# Nanobody mutations against ParE

The target is the plasmid stabilization system protein ParE from Flavobacteriaceae.

Target sequence: MGNKIKPVELTTRATNDLGKFKEFYYKSYGAEKTEEIIDIIFDRLELLESPNVDLMKMGSIDEEFSHLKREYRKLVELHCKITYRVGKSKIYVVRIFDTRQDPIKNR

Starting nanobody binder, numbered sequentially: EVQLVESGGGLVQAGGSLRLFCAASGFTVSGYNMAWLRQAPGKRREWVALISKAGYKLYADSVKDRFTISRDNAKNTVSLQMNSLKPEDTAIYFCARKHRLTVDLWGQGTQVTVSS

Predicted starting complex, target first:
Amino acid sequence: MGNKIKPVELTTRATNDLGKFKEFYYKSYGAEKTEEIIDIIFDRLELLESPNVDLMKMGSIDEEFSHLKREYRKLVELHCKITYRVGKSKIYVVRIFDTRQDPIKNR
Amino acid sequence: EVQLVESGGGLVQAGGSLRLFCAASGFTVSGYNMAWLRQAPGKRREWVALISKAGYKLYADSVKDRFTISRDNAKNTVSLQMNSLKPEDTAIYFCARKHRLTVDLWGQGTQVTVSS
């Protein structure tokens, strides 16, 4: 029914994941490049706040979370896998994971 | 110097209309998600409307079909047309710039008072 706002929110776990991701990139590339990379990631996340249902569900099923009851979806940007779920009033980002690491740690 | 300045607030009777303006300086509004929020006395600040960088417009349920957010890139302004105003719309209205899902720049706010 039109232009409802469903904001994107990072869980505590996703916020911690992002902090570790930023720290790693800062050491590897310095502050300027790291902030640019983080901006690109957040620009991707902001598309999920779209009233367009196709954009809200633009990721694919995250099968590494298939052991859980809720449907989890994923986006990949710059070696960064972002796992999210669409809630009733919000979209929750639950993990931000470097795709070059062991997948068993991404649950 | 980056700033947001709101104008157009005032006293209006229920059922009336009012248009708020937000003038930005030090950056271009087309490069950001821009929002209106409001805060009534004794209440938490609440989301009202957003216009995204891509031009999508989003509204809180309480104001949908009554309020319209717009952006004028030539004037570097964002506006909020408020129709069919109700007493519960009484609040200080803030213009805001969003960065990385959070507000990083606020205006000073403009008071809207809707009398019954």
């Amino acid at each position: 029914m039109g232009n409802k706002i469903k904001p994107v929110e990072l869980t505590t776990r996703a916020t911690n994941d992002l902090g570790k991701f930023k720290e790693f990139y800062y050491k590897s590339y310095g502050a300027e490049k790291t902030e640019e990379i983080i901006d690109i990631i957040f620009d991707r996340l902001e598309l999920l706040e779209s009233p367009n249902v196709d954009l809200m569900k633009m990721g694919s099923i995250d099968e590494e979370f298939s052991h859980l009851k809720r449907e989890y979806r994923k986006l990949v940007e710059l070696h960064c896998k972002i796992t999210y779920r669409v809630g009733k009033s919000k979209i929750y980002v639950v993990r931000i994971f470097d795709t070059r690491q062991d997948p068993i740690k991404n649950r | 110097e980056v700033q947001l300045v709101e104008s157009g607030g005032g006293l209006v009777q229920a059922g009336g209309s009012l248009r708020l303006f937000c003038a930005a300086s030090g950056f271009t509004v087309s490069g950001y998600n821009m929002a209106w929020l409001r805060q009534a006395p004794g209440k938490r600040r609440e989301w009202v409307a957003l216009i995204s960088k891509a031009g999508y417009k989003l509204y809180a349920d309480s104001v949908k079909d009554r309020f319209t957010i717009s952006r004028d890139n030539a004037k570097n302004t964002v506006s909020l047309q408020m129709n069919s105003l109700k007493p519960e719309d009484t609040a200080i209205y803030f213009c805001a710039r969003k960065h990385r899902l959070t507000v990083d720049l606020w205006g000073q706010g403009t008071q809207v008072t809707v009398s019954s």

Every structure and outcome here comes from computational prediction, with nothing measured in the lab.

## Mutant 1

Changing leucine 101 to isoleucine greatly weakens the predicted interaction relative to the starting design, our first baseline. Leu101, in CDR3, packs against target Val8, Phe42 and Glu46, and its backbone hydrogen-bonds to Glu46. The mutant has no reliable pose. Isoleucine is just as hydrophobic but branches nearer the backbone, so shape probably matters here.

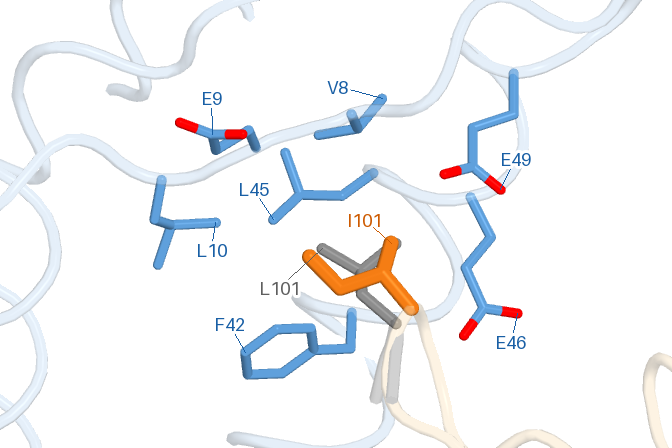
Leucine 101 to isoleucine, overlaid on the baseline pose near target Val8, Phe42 and Glu46, with the old side chain gray, the new one orange and target residues blue. Here and below, any dashes link polar atoms that lie close in one sampled model; the description keeps to bonds found in a majority of the models.

## Mutant 2

Carrying asparagine 33 to threonine, leucine 58 to isoleucine and leucine 101 to lysine, the binder is predicted to be severely impaired. In the baseline, Asn33 in CDR1 hydrogen-bonds to target Glu46, while Leu58 in CDR2 rests on target Ile5, Ser50 and Pro51. No dependable pose emerges. A charge in Leu101's hydrophobic spot is suspect, but the three effects cannot be separated.

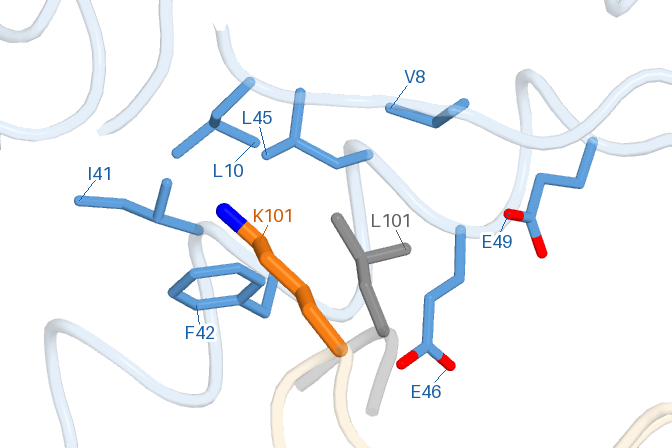
Leucine 101 to lysine, overlaid on the baseline pose near target Val8, Phe42 and Glu46.

## Mutant 3

With tyrosine 56 to lysine, arginine 100 to methionine and leucine 101 to valine, estimated affinity falls far below the baseline. Tyr56 in CDR2 normally touches target Leu55. Arg100 in CDR3 forms salt bridges with target Glu35 and Asp39, hydrogen-bonds to the Glu35 backbone and lies against Ile38 and Phe42. Methionine could imitate only the packing, though any of these mutations might explain why the pose becomes uncertain.

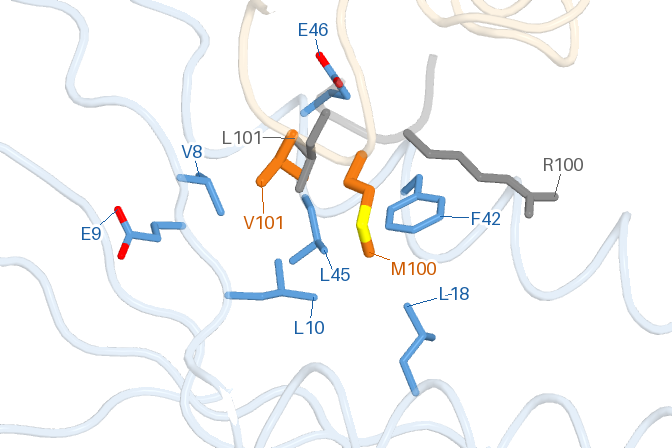
Leucine 101 to valine and arginine 100 to methionine, with target Val8, Phe42 and Glu46.

## Mutant 4

Together, leucine 58 to histidine, lysine 98 to histidine and leucine 101 to phenylalanine make the modelled interaction much weaker. Lys98 in CDR3 pairs with target Glu49, a job that suits a shorter, mostly neutral histidine poorly. Both packing leucines also become rings, and with no trustworthy pose I cannot apportion the loss.

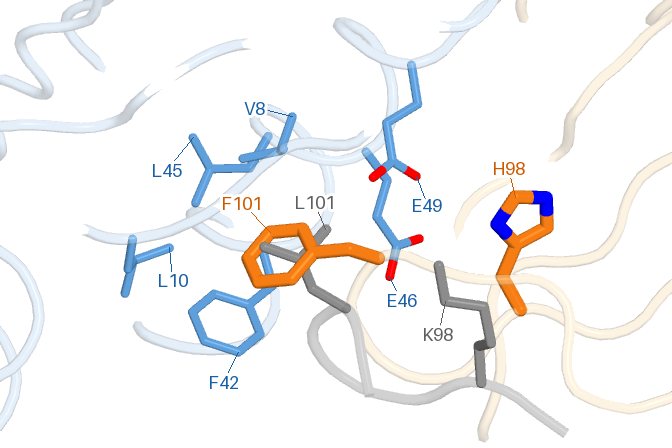
Leucine 101 to phenylalanine and lysine 98 to histidine, with target Phe42, Glu46 and Glu49.

## Mutant 5

The computed effect of leucine 58 to proline, tyrosine 59 to glutamate and arginine 100 to glutamine is detrimental. Tyr59 in CDR2 leans on target Asn3 and shares a backbone hydrogen bond with it. Proline next door could distort that strand, and glutamine lacks Arg100's charge. The model cannot place this mutant convincingly, so both explanations are conjecture.

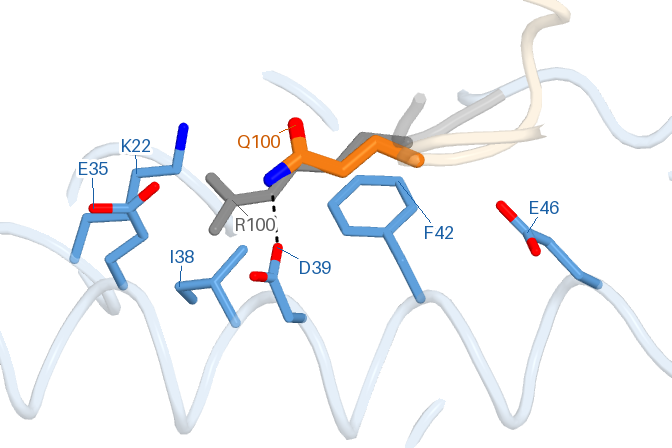
Arginine 100 to glutamine, with target Glu35, Ile38, Asp39 and Phe42.

## Mutant 6

For lysine 53 to tyrosine, tyrosine 59 to aspartate and arginine 100 to asparagine, the prediction is much worse binding. Lys53 in CDR2 forms a salt bridge with target Asp43 in the baseline. Removing two positive charges and adding a negative one plausibly hurts against this acidic surface, although there is no firm pose to inspect.

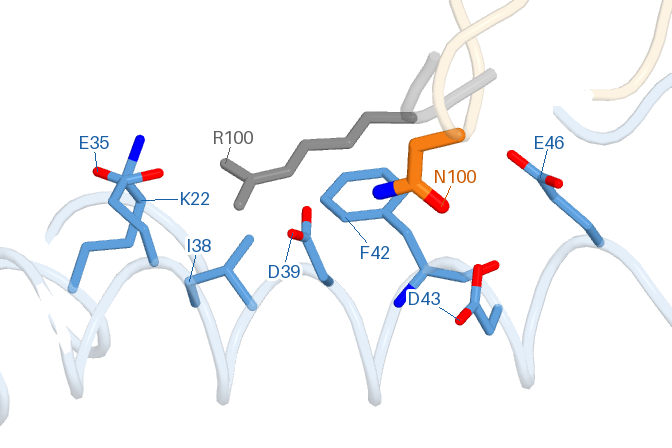
Arginine 100 to asparagine, overlaid on the baseline pose near target Glu35, Asp39 and Phe42.

## Mutant 7

The variant with tyrosine 56 to leucine, lysine 98 to serine and histidine 99 to asparagine loses a great deal of predicted strength. The original residues contact target Leu55, Glu49 and Asp39 respectively, His99 in CDR3 through a hydrogen bond. Serine cannot keep Lys98's salt bridge, but the pose is unresolved and no single cause is isolated.

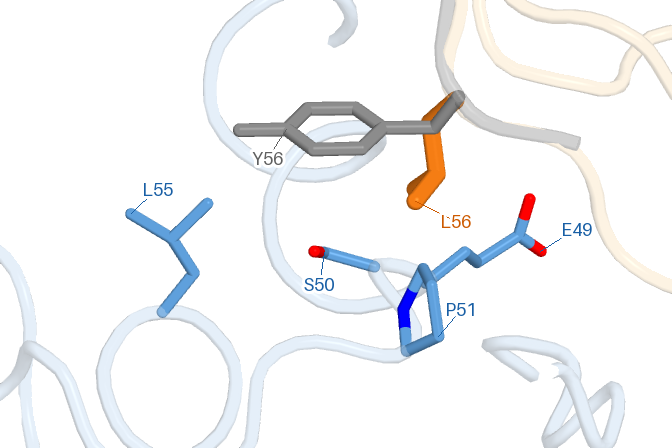
Tyrosine 56 to leucine, overlaid on the baseline pose near target Pro51 and Leu55.

## Mutant 8

Carrying leucine 50 to lysine, the binder improves in predicted binding and becomes the new baseline. Leu50 in CDR2 makes no consistent target contact. Lysine forms salt bridges with target Glu46 and Glu49 and hydrogen-bonds to both their backbones.

The pose shifts: binder Lys98 gains a salt bridge to Glu46, Lys53 packs against target Asp43 and Asp61 meets target Gly2. Binder Asn33 and Leu101 give up their hydrogen bonds to Glu46. I infer that a second positive charge at this acidic pair more than repays those losses.

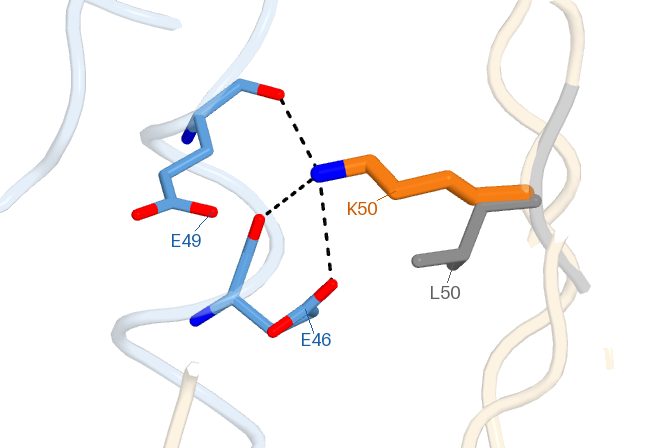
Leucine 50 to lysine beside target Glu46 and Glu49, with the old binder overlaid on the new pose.

## Mutant 9

With asparagine 33 to serine, estimated affinity is lower than the baseline's. Asn33 now hydrogen-bonds to target Asp43 and touches Glu46, whereas serine hydrogen-bonds to Glu46. The binder also loses Lys98's salt bridge to Glu46 and Asp61's contact with target Gly2. Serine may be disturbing the arrangement around that glutamate, and we keep asparagine.

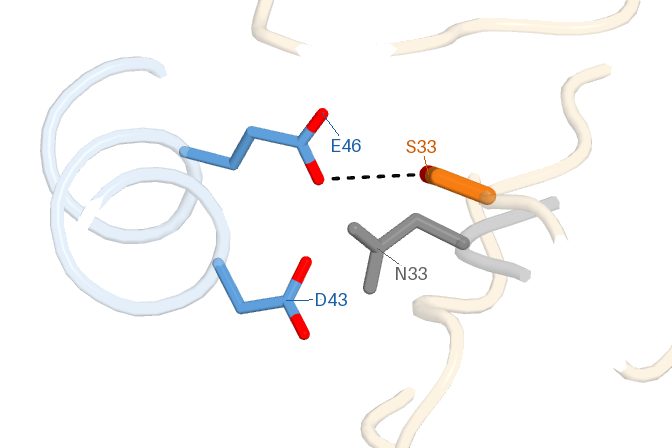
Asparagine 33 to serine, with target Asp43 and Glu46.

## Mutant 10

Relative to the baseline, lysine 98 to tryptophan makes the modelled interaction far weaker. Lys98 bridges target Glu46 and Glu49, while tryptophan finds no lasting contact. The binder shifts, and Lys50 loses its own salt bridge to Glu46. Fresh packing by binder Tyr56 on target Ser50 and Pro51, and by Leu58 on Glu49, apparently cannot replace the charge pairing.

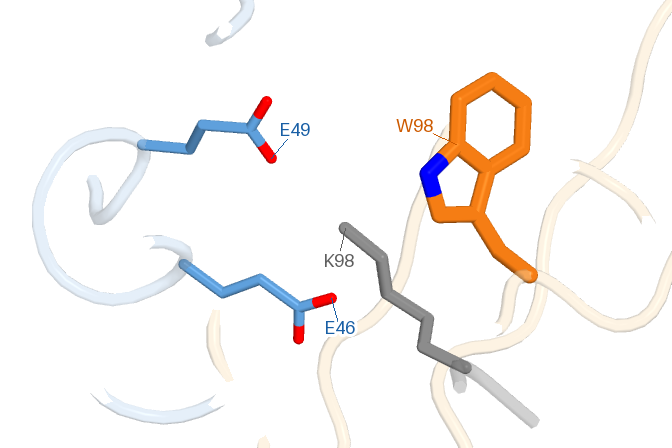
Lysine 98 to tryptophan, with target Glu46 and Glu49.

## Mutant 11

The predicted effect of alanine 54 to serine is unfavorable. Neither residue at this CDR2 position holds a steady target contact. Neighboring Lys53 stops packing against target Asp43, which hints at a small loop adjustment, but the contacts do not really explain the result.

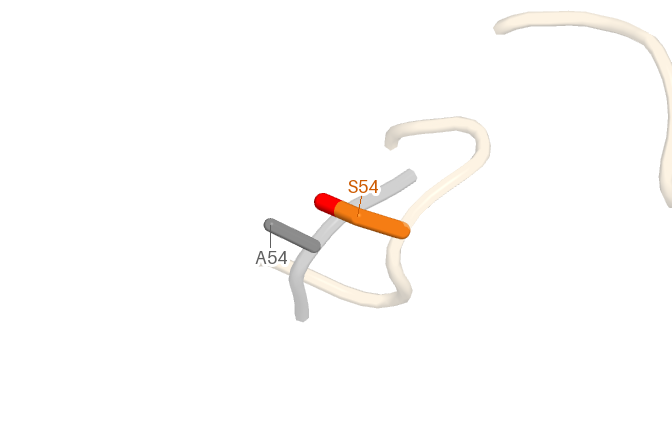
Alanine 54 to serine, with no target residue near enough to draw.

## Mutant 12

For asparagine 33 to aspartate, expect much worse binding. The shape hardly changes, but a neutral hydrogen-bond donor becomes a negative charge near target Glu46 and Glu49. Repulsion probably drives the accompanying shift in pose. Binder Lys50 loses its salt bridge to Glu46 and Trp47 leaves target Ile5, with only peripheral packing gained in return.

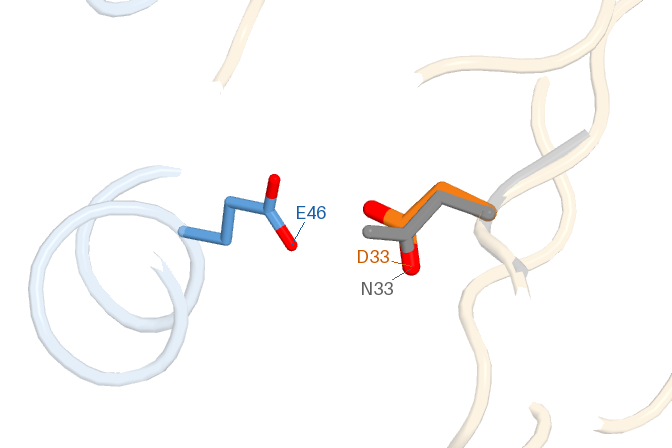
Asparagine 33 to aspartate beside target Glu46, with the old binder overlaid on the new pose.

## Mutant 13

The arginine 100 to glutamine variant loses much of the baseline's predicted strength. Here the mutation from mutant 5 stands alone, and again no credible pose forms. Arginine's charge and reach seem necessary to engage target Glu35 and Asp39 while lying across Ile38 and Phe42, even with the like charge of target Lys22 nearby.

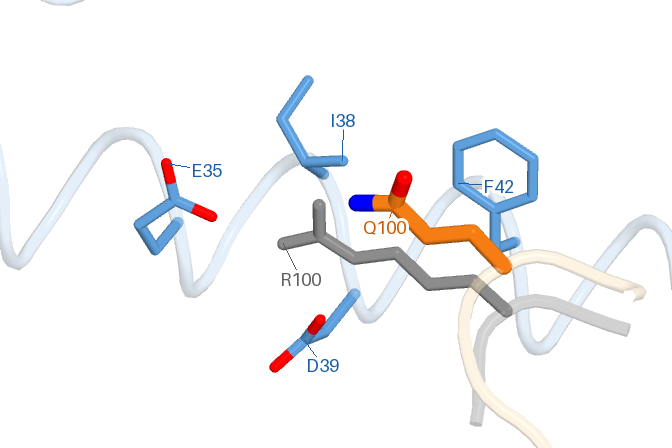
Arginine 100 to glutamine, with target Glu35, Ile38, Asp39 and Phe42.

## Mutant 14

Carrying lysine 50 to leucine, lysine 53 to arginine and histidine 99 to tyrosine, the binder is heavily impaired in predicted binding. The reversion removes Lys50's bonds to target Glu46 and Glu49, which mutant 8 suggests is costly. Arginine keeps the charge facing target Asp43, and tyrosine adds bulk near Asp39, but without a settled pose neither can be judged separately.

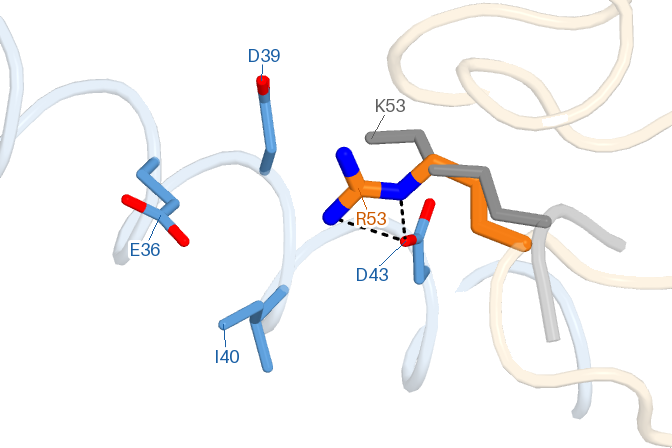
Lysine 53 to arginine, with target Asp39 and Asp43.

## Mutant 15

With asparagine 33 to proline, serine 52 to threonine and lysine 57 to threonine, estimated affinity rises above the baseline, and all three are carried forward. Pro33 still packs against target Glu46 but cannot hydrogen-bond to Asp43. In CDR2, Thr52 grazes target Asp43, Glu46 and Leu47, where serine had no regular contact, and position 57 stays out of contact.

Binder Lys53 loses its salt bridge to Asp43, while the backbones of Lys53 and Ala54 now hydrogen-bond to that aspartate. The loop may be seating better, though no one mutation can take the credit.

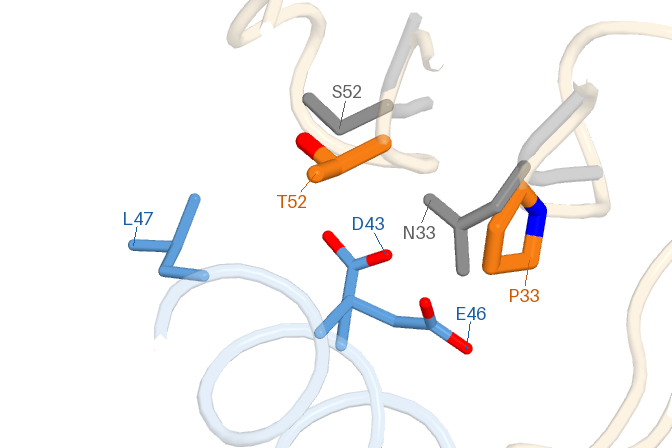
Asparagine 33 to proline and serine 52 to threonine, with target Asp43, Glu46 and Leu47.

## Mutant 16

Histidine 99 to phenylalanine leaves the modelled interaction about as strong as the baseline's. By now His99 only brushes target Asp39, and phenylalanine does the same. Binder Lys53 picks up a salt bridge to Asp39 without evident benefit, so histidine stays.

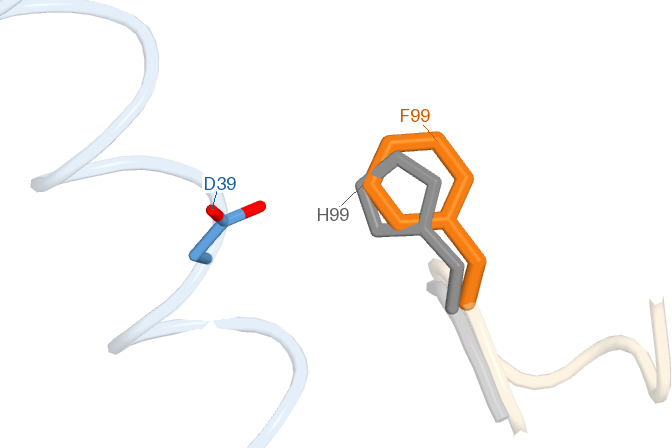
Histidine 99 to phenylalanine, with target Asp39.

## What the predictions favor

The best design is mutant 15, which carries Pro33, Lys50, Thr52 and Thr57. It is predicted to bind far better than the start, with moderate confidence in the modelled interface.

Final sequence: EVQLVESGGGLVQAGGSLRLFCAASGFTVSGYPMAWLRQAPGKRREWVAKITKAGYTLYADSVKDRFTISRDNAKNTVSLQMNSLKPEDTAIYFCARKHRLTVDLWGQGTQVTVSS

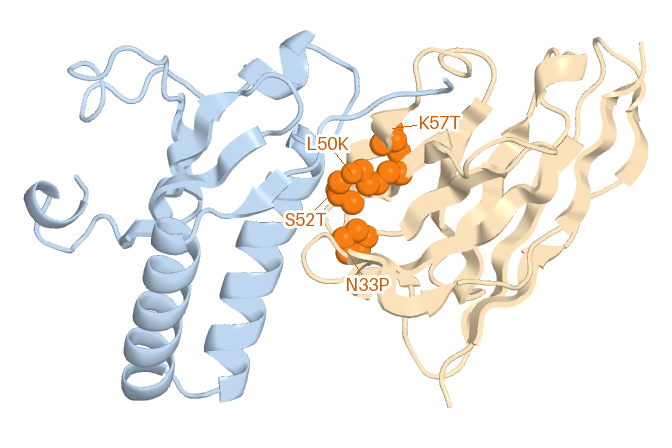
The final complex, with the target pale blue, the binder pale orange and side chains that differ from the start as orange spheres.

The predictions favor long, positive side chains along ParE's acidic helical face: binder Lys50 and Lys98 at target Glu46 and Glu49, and Arg100 at Glu35 and Asp39. Between them, binder position 101 prefers leucine against target Val8, Phe42, Leu45 and Glu46, where even isoleucine fares badly.

Target Asp43 accepts backbone hydrogen bonds from binder residues 53 and 54, with Pro33 packed on Glu46 nearby. Toward the edge, binder Tyr56 and Leu58 cover target Leu47, and Trp47 covers Ile5 and Pro51, though none of these is tested alone. Binder position 99 tolerates either histidine or phenylalanine.

The changes to avoid are a negative charge at binder position 33, serine at 33 or 54, and loss of the positive charge at 50, 98 or 100.